Mutational analysis of a minibinder against a Buchnera aphidicola protein

The target was the FeS cluster biogenesis domain-containing protein of Buchnera aphidicola.

Target sequence: MTNITISCKAIQQIQKLMKKENKIGIKLGIKKSGCAGMKYYMKFIKAIDKNDVCLISNSNIIISAYSKHVLMLNGTKIDFEKEGLNYNFKFKNKKIKDFCGCGESFNI

Starting binder sequence: GEVRLLRSPEQYERQYREVARRMRKLVRRIPSPEVREMYRELLRARRSGDLRELSYVNAQARAMILRRPELRRILRQ

All structures and binding effects described here are model predictions, and experiments might show otherwise.

Trial 1 introduced Leu66Trp into the binder's third helix, where leucine lay against target Ile24, Asn60 and Ile62. The variant underperformed the starting sequence in silico. It could not be placed reliably on the target, possibly because the indole was too bulky for this site.

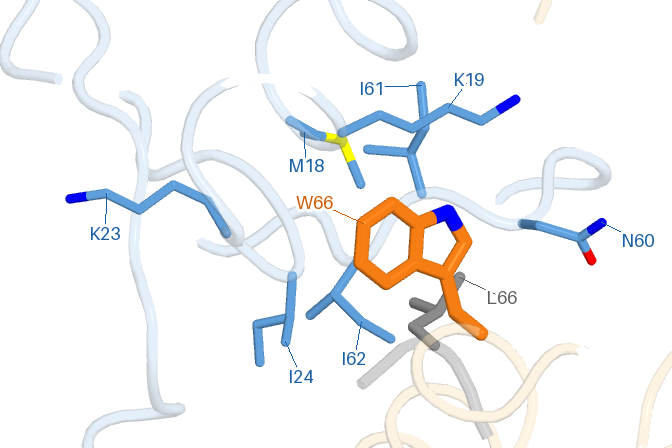
Leu66Trp near target Ile24, Asn60 and Ile62, with the old side chain gray, the new one orange and target residues blue. Dashes in these pictures mark polar contacts in a single prediction; the text counts only contacts that most of the models share.

Trial 2 tested Arg62Lys/Ala63Glu in the same helix. Arg62 hydrogen-bonded to the target backbone at Ser59 and Ile61 and touched Ile62, while Ala63 met target Ile24. The calculation disfavored the pair. No dependable pose emerged; lysine may have lacked arginine's hydrogen-bonding reach, or glutamate may have suited its nonpolar neighbor poorly.

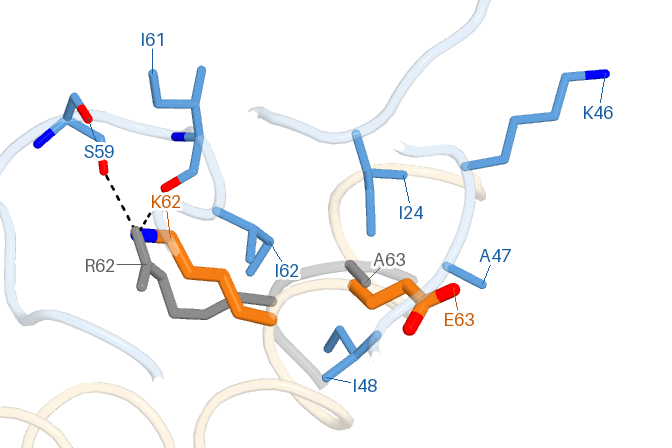
Arg62Lys/Ala63Glu near target Ile24, Ser59, Ile61 and Ile62.

In trial 3, Arg62Phe alone replaced that hydrogen-bonding arginine. The variant was far superior by the score and became the parent sequence. Phe62 lay along target Ser57, Asn58 and Ser59, and binder Arg22 gained a hydrogen bond to Ser59, although binder Leu6 lost its backbone bond to target Ile56. A rigid, flat ring probably covered this surface better than a flexible, charged chain.

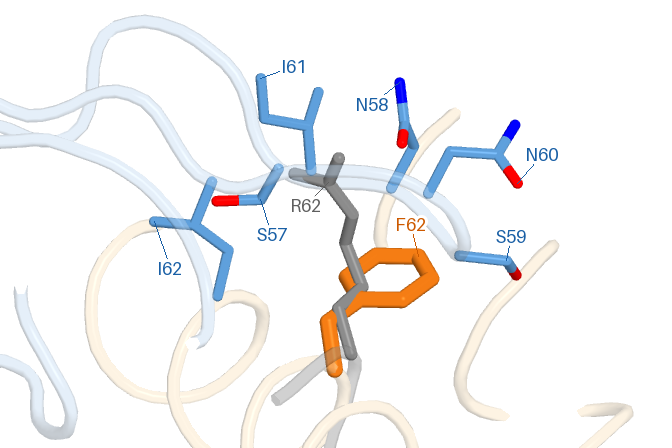
Arg62Phe beside target residues Ser57 through Ile62.

Trial 4 made Tyr56Asp/Arg67Trp in the third helix. Tyr56 rested on target Ile48 and Lys50, and Arg67 touched target Ile24 and hydrogen-bonded to the Lys46 backbone. The pair was computed to be strongly unfavorable. The binding mode became uncertain, perhaps through loss of the tyrosine's broad face, the arginine's bond, or both.

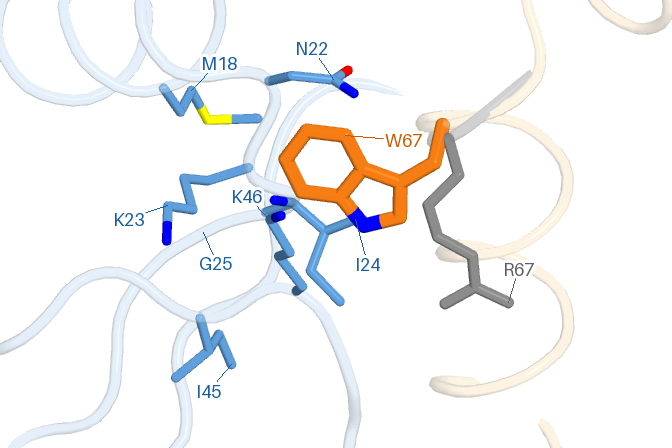
Arg67Trp near target Ile24 and Lys46, with the variant superimposed on the earlier design's pose.

Trial 5 combined Val3Leu/Glu53Ser/Leu66Phe. Val3, in the binder's strand, shared a backbone hydrogen bond with target Ile6 and touched Ile11. Glu53 had no persistent partner, and Leu66 contacted target Ile24 and Ser59 through Ile62. The variant underperformed by a wide margin in silico. Leu3 added target Ile56 and Ser53 stayed unengaged, but Phe66 retained only Ile24 and Asn60. As with tryptophan, a ring may have fitted poorly at 66, though its effect was not isolated.

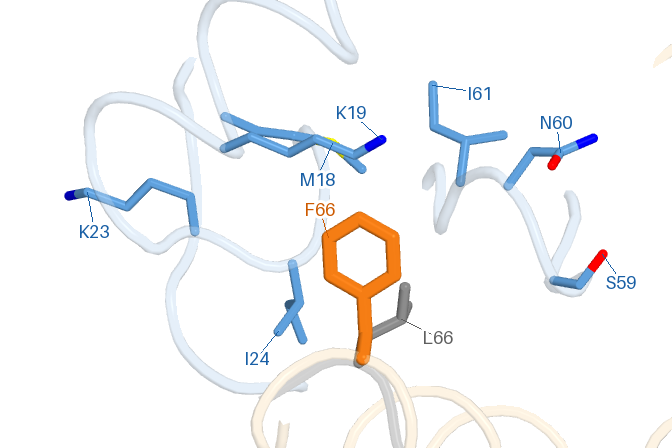
Leu66Phe near target Ile24, Ser59, Asn60 and Ile61.

Trial 6 paired Ala59Met/Leu66Ile, changing that same leucine and a third-helix alanine that touched target Ile48 and Cys54. The calculation favored the pair, and both mutations entered the parent sequence. Met59 additionally reached target Ile62, while Ile66 kept leucine's partners. The longer methionine plausibly filled nonpolar space, but the two contributions were not separated.

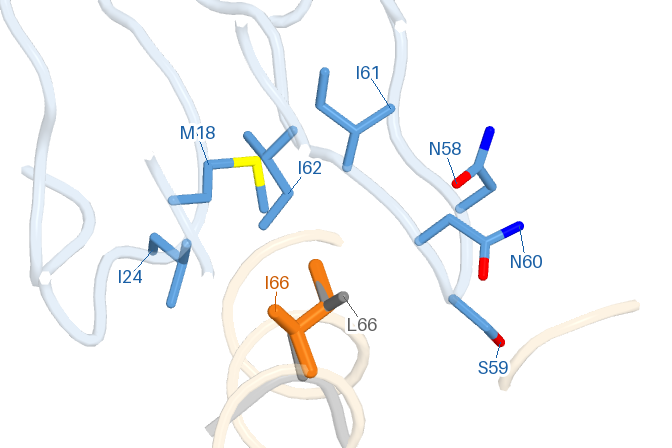
Leu66Ile beside target Ile24 and Ser59 through Ile62.

Trial 7 examined Ser55Leu/Tyr56Asp. Ser55 only grazed target Cys54, whereas Tyr56 now lay across target Ile48, Asp49 and Lys50. The variant was far inferior by the score and had no well-defined pose. Its resemblance to trial 4 cast suspicion on Asp56, which would put a short, charged group near Ile48 and the like-charged Asp49.

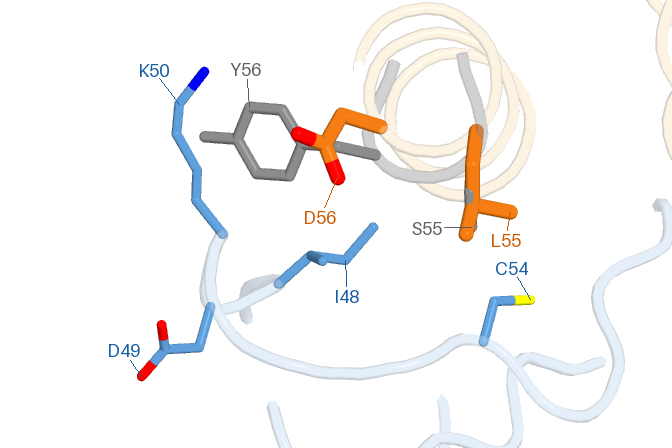
Ser55Leu/Tyr56Asp near target Ile48, Asp49, Lys50 and Cys54.

Trial 8 applied Leu6Trp/Phe62Arg/Ile66Leu. Leu6, in the loop after the strand, touched target Met1 and bonded to Leu55 through its backbone. Phe62 covered target Ser57 through Ser59, and Ile66 met Ile24 and Ser59 through Ile62. The calculation strongly disfavored the combination. Trp6 bonded to the target's Ile56 backbone instead, Arg62 resumed its original contacts, and Leu66 touched only Ile24 and Ile62. Given trial 3, removing Phe62 probably contributed.

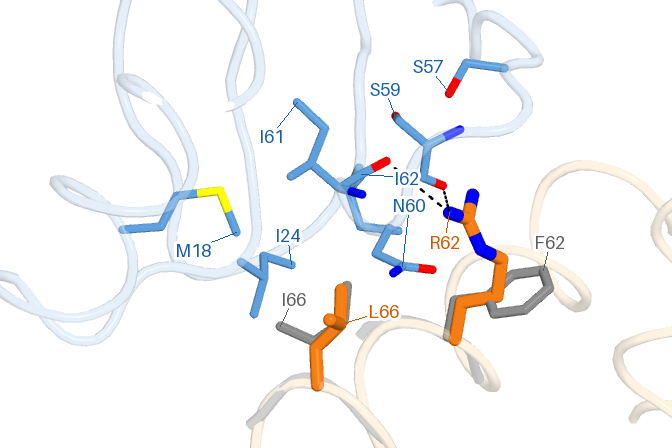
Phe62Arg/Ile66Leu near target Ile24, Ser57, Ser59 and Ile62.

Trial 9 tested Arg22Gln/Met59Lys. Arg22, in the first helix, hydrogen-bonded to target Ser59, and Met59 sat against target Ile48, Cys54 and Ile62. The variant fell far below the parent sequence in silico. Gln22 scarcely reached Ser59, while Lys59 kept methionine's partners and bonded to the target's Asp52 backbone. That bond may not have repaid the lost arginine bond or the cost of placing charge among nonpolar residues.

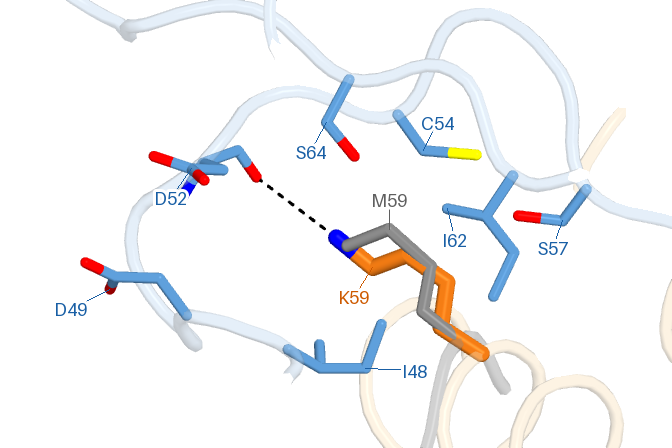
Met59Lys among target Ile48, Asp52, Cys54 and Ile62.

Trial 10 introduced Val3Ala/Phe62Tyr/Ala63Pro, altering the residues that met target Ile6 and Ile11, Ser57 through Ser59, and Ile24, respectively. The set was computed to be highly unfavorable. No trustworthy complex was obtained. Proline, which cannot donate a helical backbone hydrogen bond, was a likely cause, though the other mutations could have contributed.

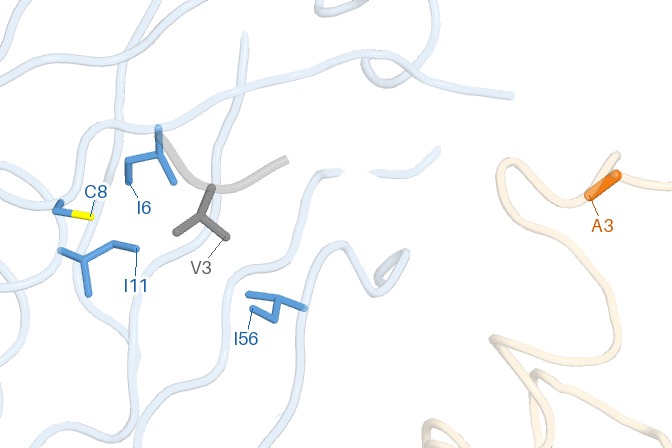
Val3Ala near target Ile6 and Ile11, with the variant overlaid on the earlier design's pose.

In trial 11, Val3Glu/Met59Ala/Phe62Tyr changed the same valine and phenylalanine, along with the methionine adjoining target Ile48, Cys54 and Ile62. The variant was inferior by the score. Glu3 and Tyr62 preserved their predecessors' contacts, but Ala59 touched only Ile48. Reduced packing at 59 offered one explanation, and a charge beside target Ile11 another.

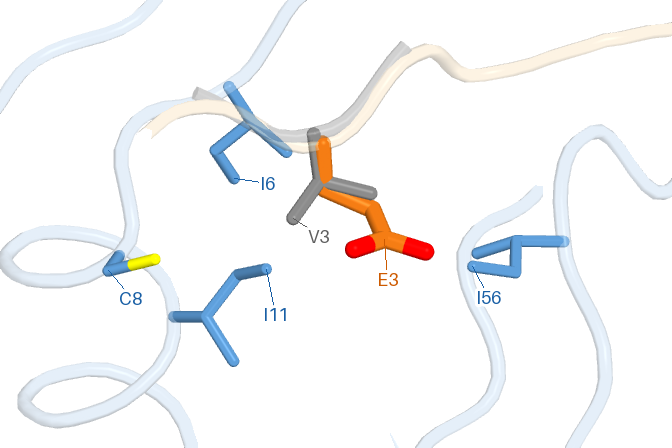
Val3Glu near target Ile6, Cys8, Ile11 and Ile56.

Trial 12 made Phe62Trp, enlarging the ring over target Ser57 through Ser59. The calculation showed no clear preference, so Phe62 stayed. Trp62 added a hydrogen bond to target Ser57 and contact with Ile62, while binder Arg22 lost its bond to Ser59. These changes may have offset each other.

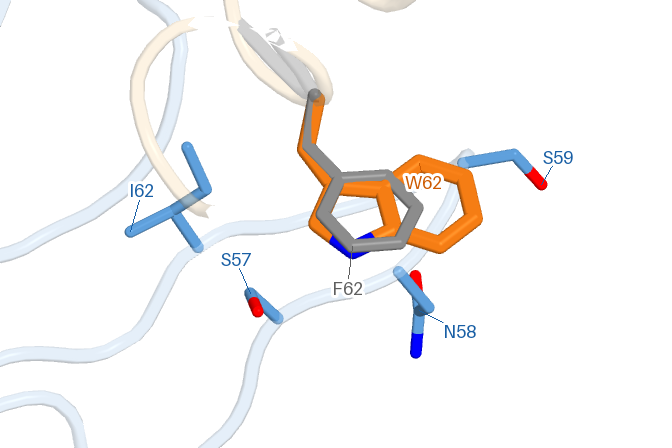
Phe62Trp beside target Ser57, Asn58, Ser59 and Ile62.

Trial 13 tested Leu5Val in the strand. Leu5 shared a backbone hydrogen bond with target Ile4 and nestled among Ile4, Ile6, Leu55, Ile56 and Ile63. The variant was comparable by the score and was not adopted. Val5 kept the bond but lost Ile6 and Ile63. Valine's preference for strands, or a new bond from binder Arg7 to target Thr2, may have compensated.

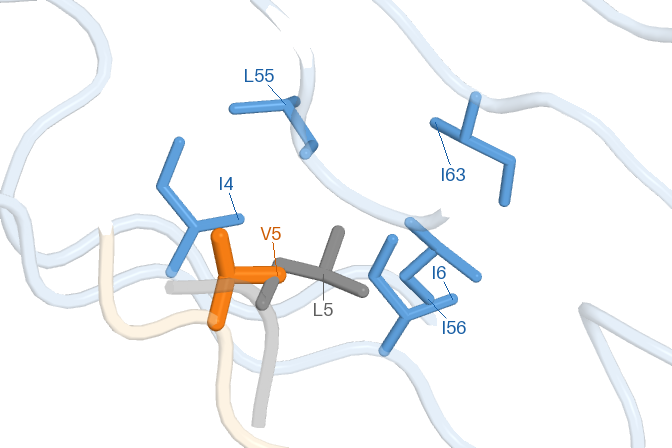
Leu5Val among target Ile4, Ile6, Leu55, Ile56 and Ile63.

Trial 14 combined Leu6Asn/Gln15Glu/Val57Ala. Leu6 touched target Met1 and formed a backbone bond with Leu55. Gln15, in the first helix, brushed target Cys54, Ile56 and Ser57, and Val57 had no lasting target contact. The variant outperformed the parent sequence in silico and replaced it. Asn6 kept the backbone bond and Ala57 remained unengaged, while Glu15 settled against Ile56 and Ser57, hydrogen-bonding to the serine's backbone and side chain. Binder Tyr12 also gained a bond to the target's Cys54 backbone. A carboxylate suits amide and hydroxyl donors, making Glu15 a plausible but unproven source of the gain.

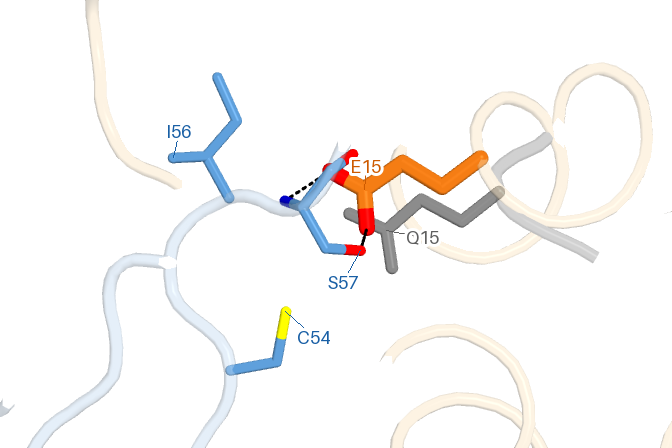
Gln15Glu near target Cys54, Ile56 and Ser57.

Trial 15 applied Val3Glu/Leu5Tyr/Glu15Lys. Val3 and Leu5 paired with the target strand at Ile6 and Ile4 and met nearby aliphatic residues, while Glu15 engaged target Ile56 and Ser57. The combination was computed to be unfavorable. Glu3 kept its contacts and added Ile56, but Tyr5 lost its backbone bond and touched only Leu55, and Lys15 retained only a bond to the Ser57 backbone. Binder Asn6, Gln11 and Tyr12 also lost bonds, suggesting that the bulky tyrosine or the reversed charge had disturbed this edge.

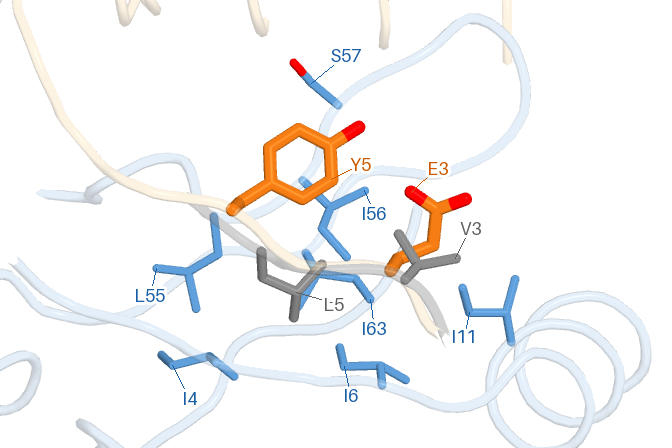
Val3Glu/Leu5Tyr near target Ile4, Ile6, Ile11, Leu55 and Ile56.

Trial 16 examined Gln11Ile/Tyr56Met. Gln11, in the first helix, hydrogen-bonded to the target's Leu55 backbone, and Tyr56 rested on target Ile48 and Lys50. The pair was disfavored by the calculation. Met56 kept both partners, but Ile11 disengaged and binder Asn6 lost its bond to Leu55. The inability of an isoleucine side chain to hydrogen-bond probably mattered, though methionine may also have been a poorer cover than tyrosine.

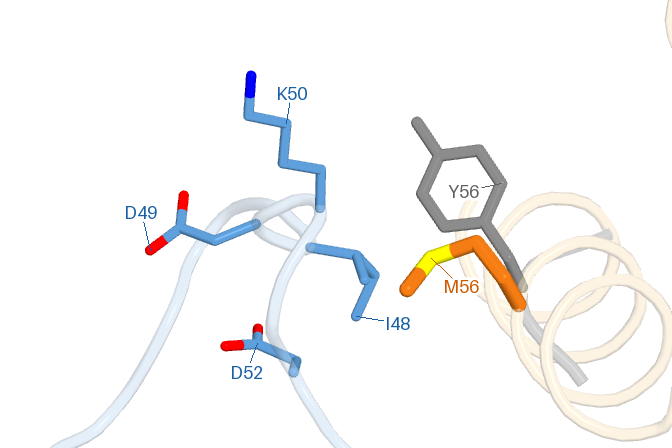
Tyr56Met near target Ile48, Asp49, Lys50 and Asp52.

In trial 17, Ala63Ser added a hydroxyl to the residue touching target Ile24. The mutation was computed to be roughly neutral, and the parent sequence stood. Ser63 kept the contact, suggesting that a small polar side chain also fitted.

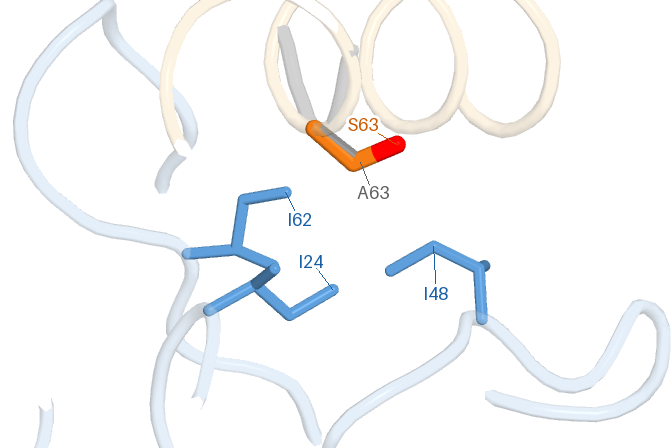
Ala63Ser near target Ile24, Ile48 and Ile62.

Trial 18 tested Tyr12Trp in the first helix, where tyrosine touched target Cys54 and hydrogen-bonded to its backbone. The variant performed about equally in silico and was not retained. Trp12 kept the packing without the bond, so aromatic contact may have sufficed.

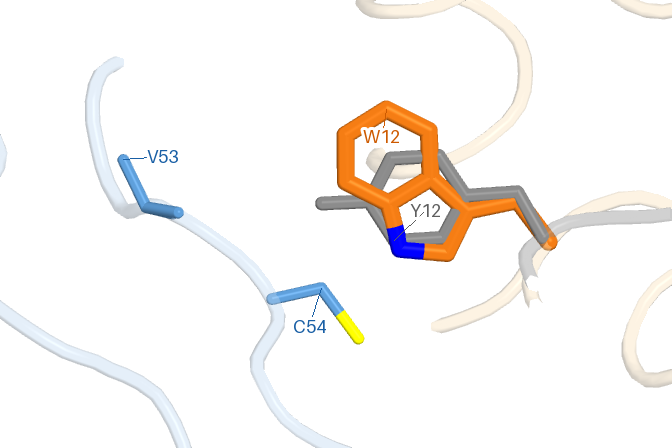
Tyr12Trp beside target Val53 and Cys54.

Trial 19 paired Arg4Tyr/Ile65Tyr. Arg4, in the strand, skimmed target Ile4 and Thr5, and Ile65, in the third helix, touched target Ser59. The score was essentially unchanged, and neither mutation was kept. Tyr4 lay on Thr5 and Tyr65 on Ser59, while binder Arg72 gained a bond to Ser59 and Arg22 lost one, apparently an even exchange.

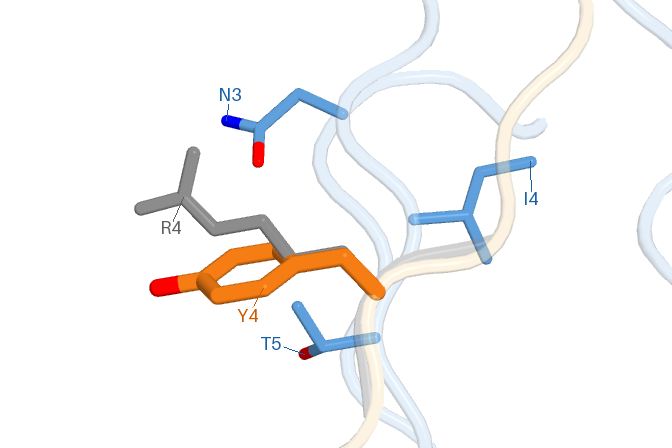
Arg4Tyr near target Asn3, Ile4 and Thr5.

The best design came from trial 14 and carried Leu6Asn/Gln15Glu/Val57Ala/Ala59Met/Arg62Phe/Leu66Ile. It was far superior to the starting sequence by the score, and its interface was predicted with confidence.

Final binder sequence: GEVRLNRSPEQYEREYREVARRMRKLVRRIPSPEVREMYRELLRARRSGDLRELSYANMQAFAMIIRRPELRRILRQ

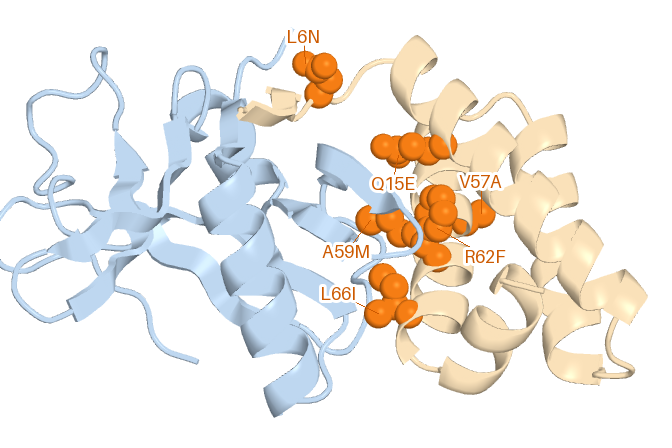
The final complex, with the target pale blue, the binder pale orange and side chains that differ from the start as orange spheres.

Overall, the predictions favored a binder strand paired with target Ile4 and Ile6, with valine at 3 and leucine or valine at 5. In the binder's first helix they favored hydrogen-bonding side chains at 11, 15 and 22 (glutamine, glutamate and arginine) facing target Leu55, Ser57 and Ser59, with an aromatic residue at 12 against Cys54. The clearest single preference was phenylalanine over arginine at binder position 62, covering target Ser57 through Ser59, where tryptophan served about equally. The rest of that helix was best with tyrosine at 56 on target Ile48 and Lys50, methionine at 59 between Ile48, Cys54 and Ile62, a small residue at 63, and isoleucine at 66 against Ile24 and Ile62.

The predictions argued against large rings at binder position 66. They also disfavored variants carrying glutamate at 3, tyrosine at 5, isoleucine at 11, lysine at 15 or 59, aspartate at 56, and glutamate or proline at 63, although each of these was tested only alongside other mutations.